Scientist: The target is a hemerythrin-like domain-containing protein from Ignavibacteria bacterium ADurb.Bin266, possibly just one domain of it. Its sequence is MFLCPISDLRLLTDIVNGHITEDMKQVLVLTDQLKSELNQMLEEHKQIVSALDKFEAAAKKLNREEYVEFAADLKLHAKNEEEVTYPTAILIGEYLKLKLK

The binder is a nanobody, and its starting sequence is QVQLVESGGGLVQPGGSLRLSCAASGISFIILGMGWYRQAPGKQRELVARSFITGVTIYADSVKGRFTISRDNDKSTVYLQMNSLKPEDTAVYYCNIRLSNYGGGERYSSWGQGTQVTVSS

The two are predicted to dock like this:
């Protein structure tokens, strides 16, 4: 999970204003790692979602709304990572490469 | 602030039908689920039906085959079609919505004010 350096509001402000810092080099390490591992991470997400589908079906059969909700929430989290978090992190890393050459 | 407006309750004879609706407004998070609960005098609130963002629905055993929940996500509205009503279905019906904030891990629950359903022979 790439939360610490990318989620830092001060770092994001520096990036937007074009100010290059040492923290940006650390961000590149993390975003390059994410980019290189993206296919494996997406495959792992498919396996987790598949397991959650089975869990959700069992929870529905047992009429356990709290467990159905748990599975739904985790699937929503995985979708958000795939559609927002990962693409955004990769975009930030590629932008920084252009600024650092 | 989330606001829930319930409608469709009333007095009906056994075997009759009612359609409840619940319109939600003021939503700034993702709707994880919407549903209906009921509380009869002297009893605890119990689940009636719930629809989840994944498309899964669940029903209390006492209403399966008679009640149908549906959602209109564009209108942020959930419906409960109640057929073959019985005196045992008499209760205040409450709408509930569950919201999820992906990025913050926060979850919020909001309840409607309730609408009375009375099934009287």
């Amino acid at each position: 999970m790439f939360l610490c350096p990318i989620s830092d509001l001060r770092l994001l402000t520096d990036i937007v204003n074009g100010h290059i810092t040492e923290d940006m080099k650390q961000v590149l390490v993390l975003t390059d790692q994410l980019k290189s591992e993206l296919n494996q991470m997406l495959e792992e997400h498919k396996q987790i979602v598949s397991a959650l589908d089975k869990f959700e079906a069992a929870a529905k059969k047992l009429n356990r709304e709290e467990y159905v909700e748990f599975a739904a929430d985790l699937k929503l989290h995985a979708k958000n990572e795939e559609e927002v978090t990962y693409p955004t992190a990769i975009l930030i890393g590629e932008y920084l490469k252009l600024k650092l050459k | 602030q989330v606001q829930l407006v319930e409608s469709g309750g009333g007095l009906v004879q056994p075997g009759g039908s009612l359609r409840l609706s619940c319109a939600a407004s003021g939503i700034s998070f993702i709707i994880l689920g919407m549903g209906w609960y009921r509380q009869a005098p002297g009893k605890q609130r119990e689940l009636v039906a719930r629809s989840f963002i994944t498309g899964v629905t669940i029903y209390a055993d006492s209403v399966k085959g008679r009640f149908t929940i549906s959602r209109d996500n564009d209108k942020s509205t959930v419906y409960l079609q109640m057929n073959s009503l019985k005196p045992e279905d008499t209760a205040v019906y409450y709408c509930n919505i569950r919201l999820s904030n992906y990025g913050g891990g926060e979850r919020y629950s909001s309840w409607g004010q309730g609408t009375q359903v009375t099934v009287s022979s």

Where does it sit?

Colleague: On a mostly helical face, where the target's acidic E56, E65, E69 and D73 mix with K60 and the nonpolar V68, A72 and L76. All the structures and outcomes here are computed, not measured. Numbering runs sequentially along each chain, without an antibody scheme.

Scientist: Each round changes the parent sequence, the best binder so far. What does I53W in CDR2 do?

Colleague: The modelled interface improves. Isoleucine only grazes the target's A72 and L76, whereas tryptophan lies against A72, K75, L76 and K79 and hydrogen bonds to the A72 backbone. Its broad ring probably suits the nonpolar stems of those lysines. Binder R50 also gains salt bridges to target E65 and E69. W53 joins the parent sequence.

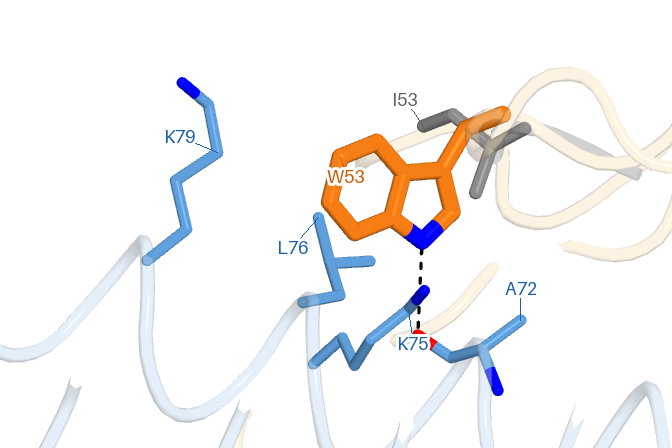
I53W beside target A72, K75, L76 and K79, with the old side chain gray, the new one orange and target residues blue. Only one of the repeated predictions is pictured each time, with dashes for its possible hydrogen bonds; the text counts only contacts that most of the models share.

Scientist: What about L32Y in CDR1 together with W53Y?

Colleague: That is a large predicted loss, and no reliable pose emerges. The parent's L32 rests on target E69, A72 and D73, where tyrosine may be too bulky, and Y53 may not reproduce the tryptophan's fit. Either could be responsible.

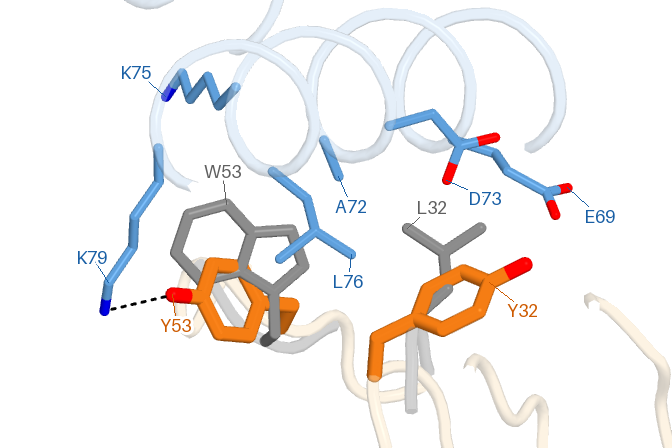
W53Y and L32Y with target E69, A72, D73, K75, L76 and K79.

Scientist: And L32F with S100N in CDR3?

Colleague: The modelled interface deteriorates sharply, leaving the binder's placement uncertain. A ring again replaces the leucine, while the serine that hydrogen bonds to target D73 becomes a longer amide. Crowding near D73 is plausible, but neither change is isolated.

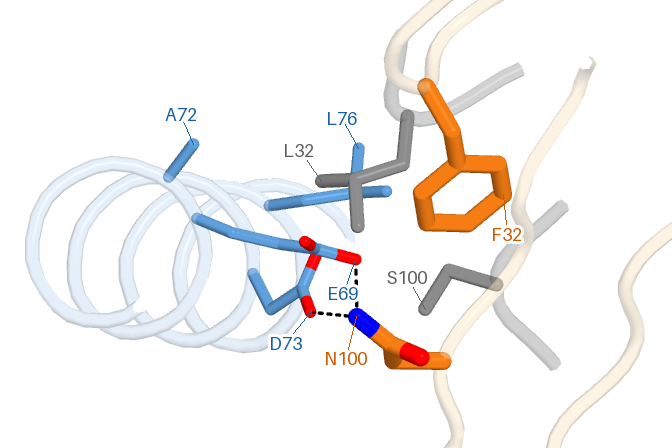
S100N and L32F near target E69, A72, D73 and L76.

Scientist: How do F52Y and S100Y fare together?

Colleague: They are about level with the parent sequence by the score. In CDR2, Y52 keeps phenylalanine's contacts with target V68, E69 and A72 and adds a hydrogen bond to E69. Y100 trades serine's bond to target D73 for one to H77, and packs against L76 and H77. The extra contacts bring no net gain, so neither change is kept.

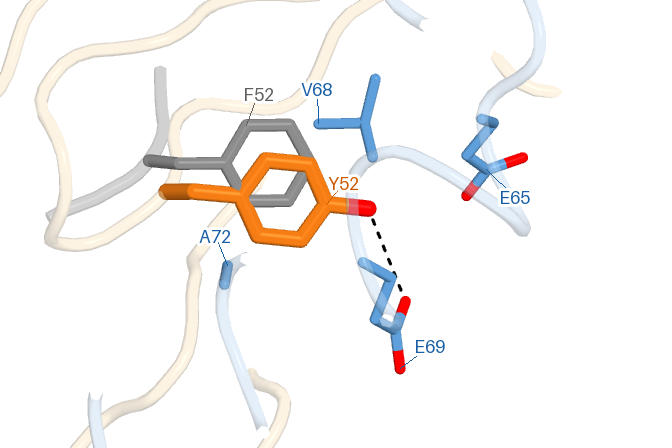
F52Y beside target E65, V68, E69 and A72.

Scientist: What happens with L32I alone?

Colleague: The modelled interface holds steady. Isoleucine retains the contact with target D73 but lets go of E69 and A72, suggesting that an aliphatic side chain of this size can serve without them. The parent keeps leucine.

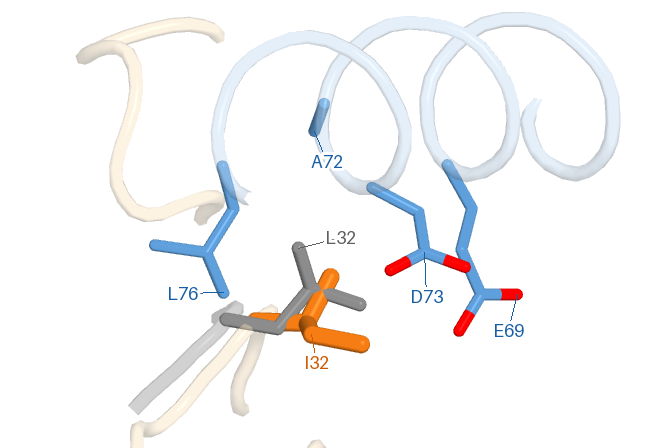
L32I near target E69, A72, D73 and L76.

Scientist: And F52S?

Colleague: It is far inferior by the score. Phenylalanine covers target V68, E69 and A72, and with serine the prediction finds no convincing pose. A small polar side chain probably leaves that largely nonpolar patch uncovered.

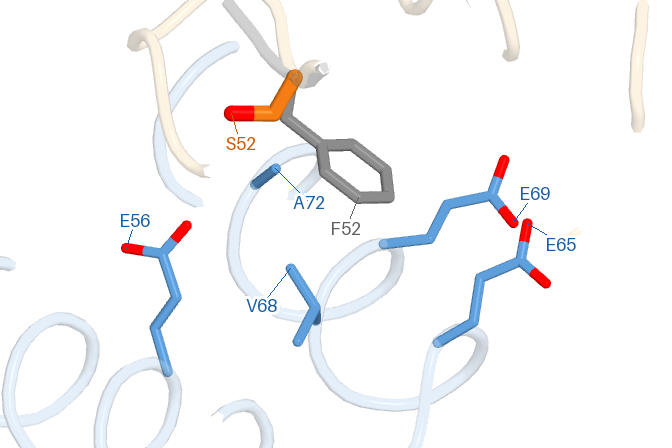
F52S, laid onto the parent's pose, with target E56, E65, V68, E69 and A72.

Scientist: Suppose L32K, W53V, T54Q and V56Y come together?

Colleague: The predicted loss is large, with no dependable pose. Position 32 gains a charge and position 53 loses its ring. Meanwhile T54, which hydrogen bonds to target E56, and V56, which nestles against target E56, K60 and V68, both grow. So much of the contact surface changes that no single cause stands out.

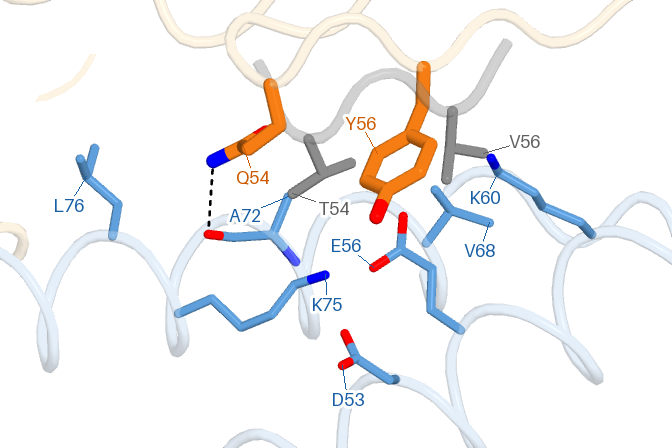
V56Y and T54Q with target residues including E56, K60, V68, A72 and K75.

Scientist: What does G105E do in CDR3?

Colleague: The modelled interface deteriorates badly, and the pose becomes uncertain. Glycine has no lasting contact with the target, so contacts don't explain this. The loop may need its flexibility, or the new negative charge may be repelled by the acidic face.

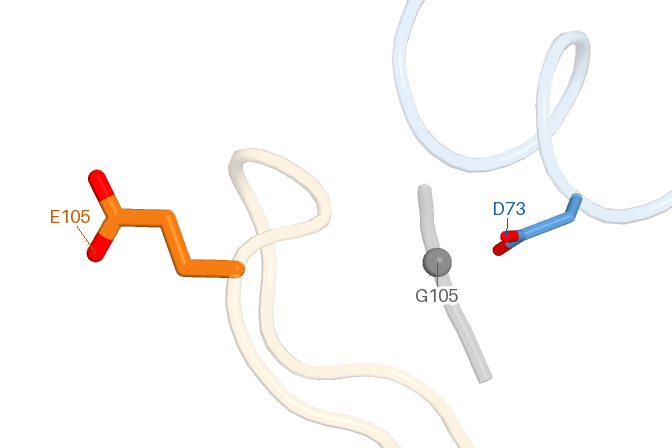
G105E, laid onto the parent's pose, with target D73.

Scientist: How about T54F with Y59F, both in CDR2?

Colleague: The pair is far inferior by the score and yields no trustworthy pose. T54 fits against target E56, A72 and K75, and phenylalanine is both bulkier and unable to replace its hydrogen bond to E56. Y59 only brushes target N63, so I suspect position 54, though the pair cannot prove it.

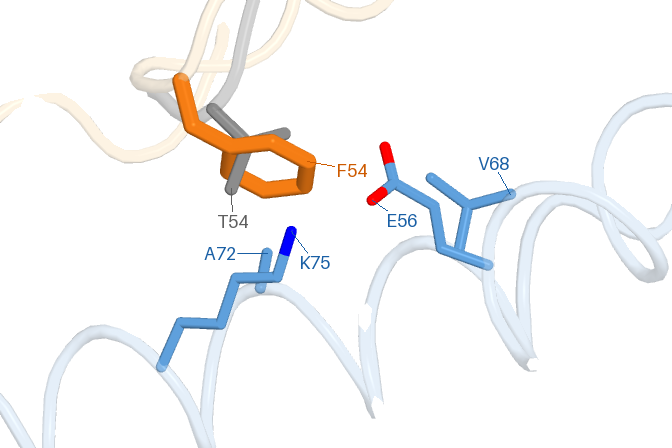
T54F among target E56, V68, A72 and K75.

Scientist: What comes of F52R?

Colleague: A large predicted loss, without a settled pose. Arginine might seem a match for target E69, but the phenylalanine it replaces also covers V68 and A72. Since serine fares poorly here too and tyrosine is tolerated, the position appears to need an aromatic ring.

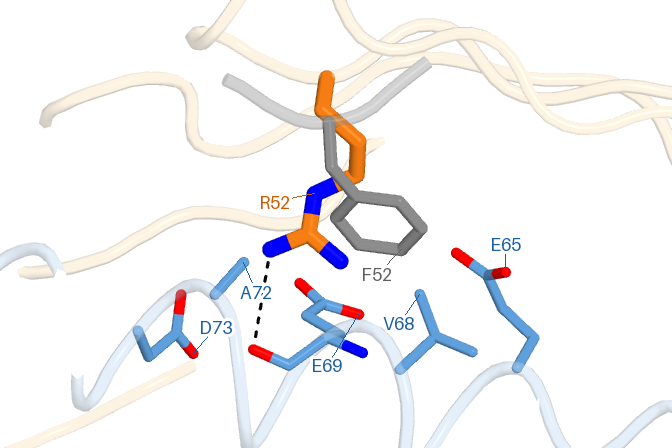
F52R with target E65, V68, E69, A72 and D73.

Scientist: And I58L in CDR2?

Colleague: This one is superior by the score. Both side chains touch target K60, E65 and V68, so the contacts don't account for the difference. Leucine branches farther from the backbone and may settle better between the valine and the stems of the charged residues. L58 is carried forward.

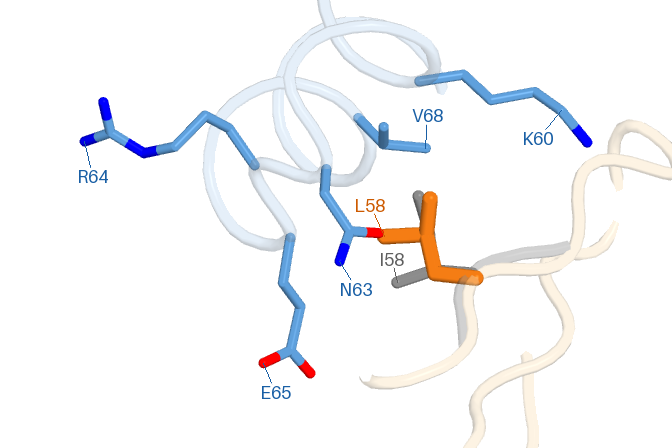
I58L beside target K60, N63, R64, E65 and V68.

Scientist: What about F29G in CDR1 with V56T?

Colleague: Together they give a predicted gain, and both enter the parent sequence. Threonine has nearly valine's shape and keeps its contacts with target E56, K60 and V68, while its hydroxyl adds a hydrogen bond to E56. Binder R98 also gains a salt bridge to target D73. Position 29 makes no stable contact before or after, but it could affect the loop, so the credit cannot go to T56 alone.

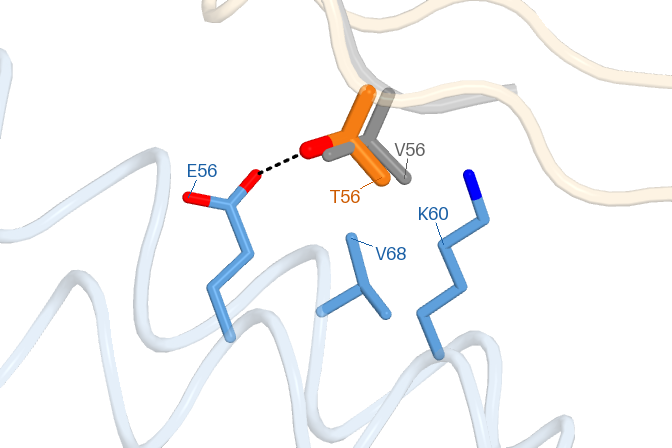
V56T beside target E56, K60 and V68.

Scientist: How does the set L32G, W53Y, L58K and R98Y compare?

Colleague: The modelled interface deteriorates steeply, and the binder has no clear placement. In CDR3, R98Y removes the charge that pairs with target E69 and D73. L58K puts a positive charge near target K60, W53Y shrinks the ring over L76, and L32G removes a side chain now only skimming D73 and L76. Any of these could contribute.

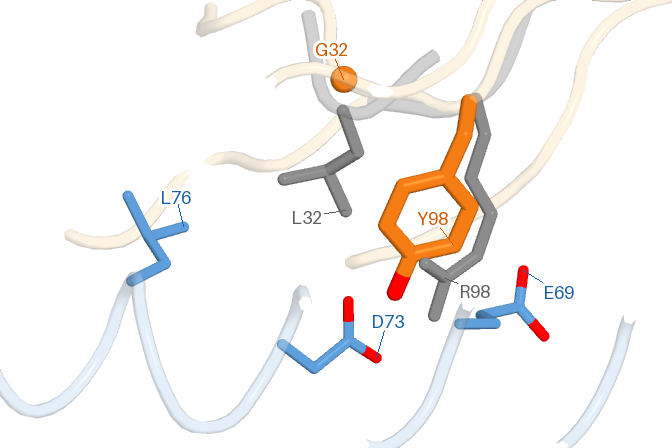
R98Y and L32G, laid onto the parent's pose, with target E69, D73 and L76.

Scientist: And I30V, R50N, T57Y and R98H?

Colleague: That is a heavy predicted loss, and the binder adopts a different pose. The parent's R50 forms salt bridges with target E65 and E69, and R98 with E69 and D73. Now N50 hydrogen bonds to target Q40, and H98 to E37 and E44. V30 loses isoleucine's contact with target L76, and Y57 finds no steady partner. Losing both arginines may loosen the hold on the original acidic patch.

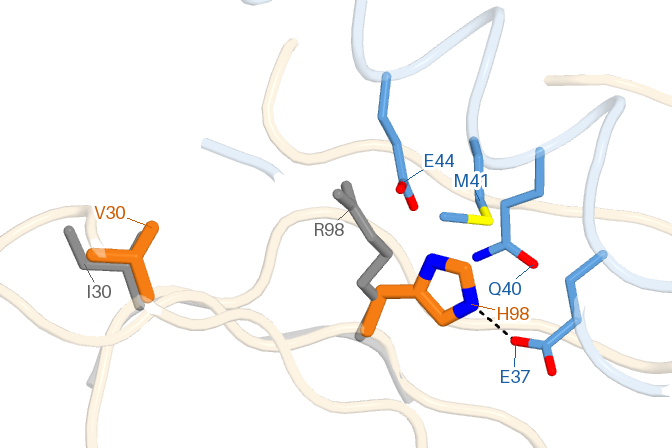
R98H and I30V with target E37, Q40, M41 and E44, the old binder laid onto the new pose.

Scientist: What do I30Y, L58F, Y59W and R98K do together?

Colleague: There is no appreciable predicted gain or loss, so the parent sequence stands. Y30 still touches target L76, and K98 preserves the salt bridge to E69, though not to D73. F58 keeps target E65 but swaps K60 and V68 for N63, while W59 loses tyrosine's backbone hydrogen bond to N63. Retaining a positive charge at 98 may help the binder absorb these shifts.

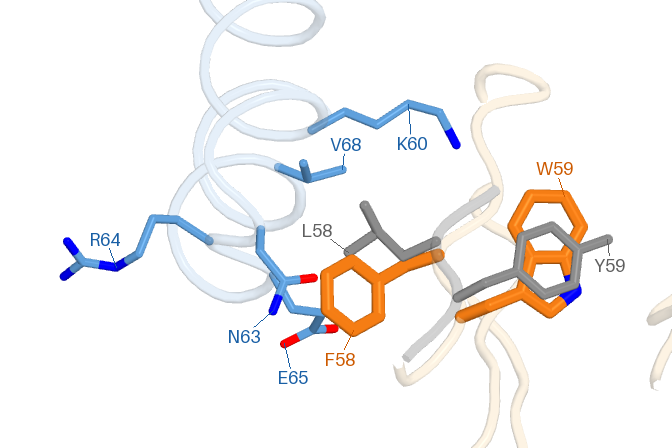
L58F and Y59W near target K60, N63, R64, E65 and V68.

Scientist: What about T54R by itself?

Colleague: It is far inferior by the score, with no credible pose. Threonine hydrogen bonds to target E56 while tucked against A72 and K75. Arginine could pair with E56 in principle, but may be too long and too near the positive K75. The earlier glutamine and phenylalanine variants also fit the idea that space here is tight.

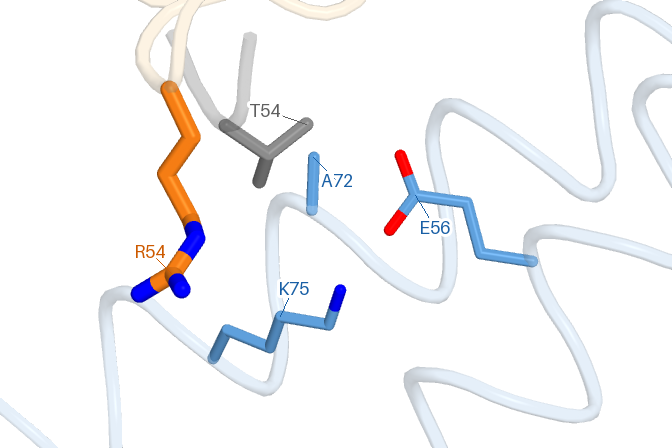
T54R among target E56, A72 and K75.

Scientist: How do I30S, R50M, S100T and Y102L turn out?

Colleague: The modelled interface improves, and all of them pass into the parent sequence. In CDR3, L102 lies against target L76, H77 and N80, where the parent's tyrosine has no steady contact. T100 hydrogen bonds to target D73 and touches H77, whereas the parent's serine only grazes L76. Against that, S30 has just a faint contact with L76, and M50 gives up the salt bridges to E65 and E69. Better CDR3 packing may outweigh those costs, though no change is isolated.

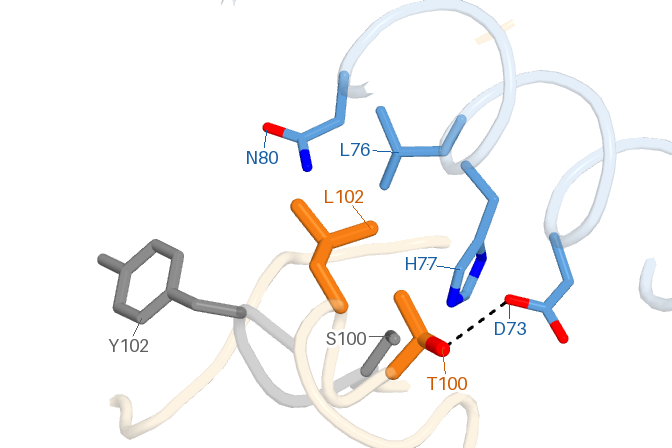
Y102L and S100T with target D73, L76, H77 and N80, the old binder laid onto the new pose.

Scientist: What does L32G do on its own?

Colleague: It brings a large predicted loss. In this parent, leucine sits against target D73 and L76, while glycine scarcely reaches L76. The effect spreads to CDR3: R98 stops packing against target E69, T100 loses its bond to D73, and L102 leaves L76. New contacts from binder S30 and Y37 don't compensate. L32 seems to brace the neighbouring loop.

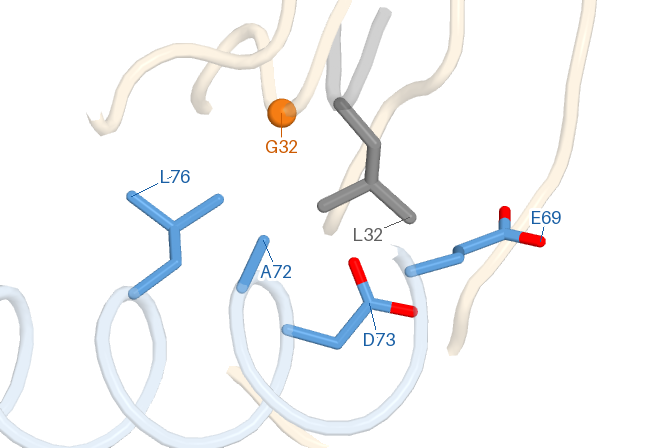
L32G near target E69, A72, D73 and L76.

Scientist: And L32P?

Colleague: It is inferior by the score, though less severely than glycine. Proline keeps the contact with target L76 but loses D73, and the same CDR3 contacts disappear. Its ring probably fills only part of leucine's space and may constrain the backbone. Leucine stays.

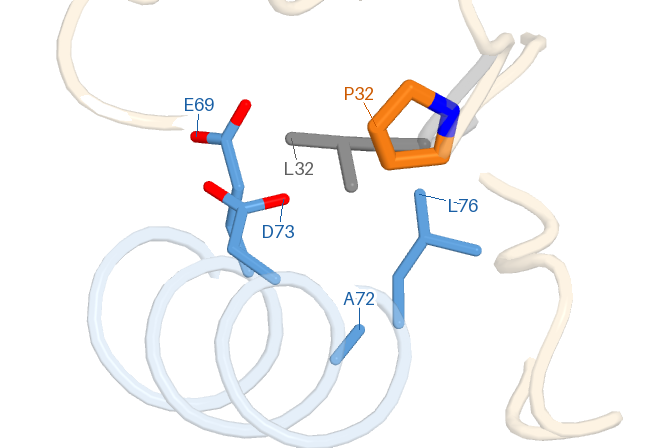
L32P near target E69, A72, D73 and L76.

Scientist: Which design comes out best overall?

Colleague: The one carrying F29G, I30S, R50M, I53W, V56T, I58L, S100T and Y102L. It is far superior to the start by the score, although its predicted interface is only moderately confident and real binding is unknown. Its sequence is QVQLVESGGGLVQPGGSLRLSCAASGISGSILGMGWYRQAPGKQRELVAMSFWTGTTLYADSVKGRFTISRDNDKSTVYLQMNSLKPEDTAVYYCNIRLTNLGGGERYSSWGQGTQVTVSS

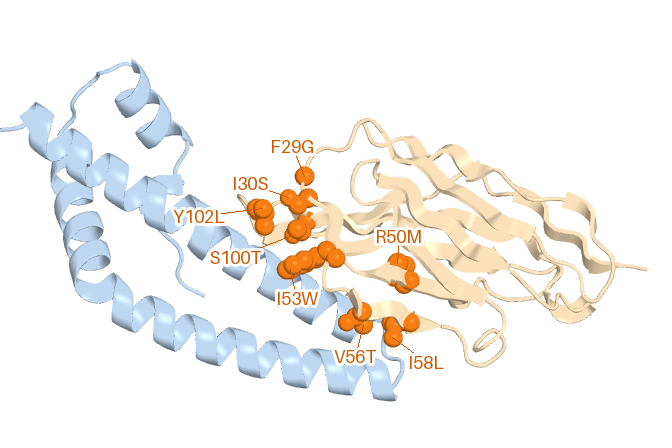
The whole final complex, with the target pale blue, the binder pale orange and side chains that differ from the start as orange spheres.

Scientist: So what does this target want from a binder?

Colleague: The predictions favor a CDR2 that covers the helical face, with an aromatic ring at 52 over target V68 and A72, tryptophan at 53 against K75, L76 and K79, and leucine at 58 beside K60 and V68. Small hydroxyl-bearing side chains at 54 and 56 suit target E56.

They also favor leucine or isoleucine at binder position 32, next to target D73. In CDR3, the best model has positive R98 and R107 facing the acidic patch around target E69, T100 bonding to D73, and L102 against L76, H77 and N80. The salt bridges from binder position 50 appear dispensable in that setting.

The predictions argue against serine or arginine at 52, arginine at 54, glycine or proline at 32, and glutamate at 105. Less certainly, because those changes come in groups, they discourage rings at 32 or 54, a smaller side chain in place of W53, and losing the positive charge at 98.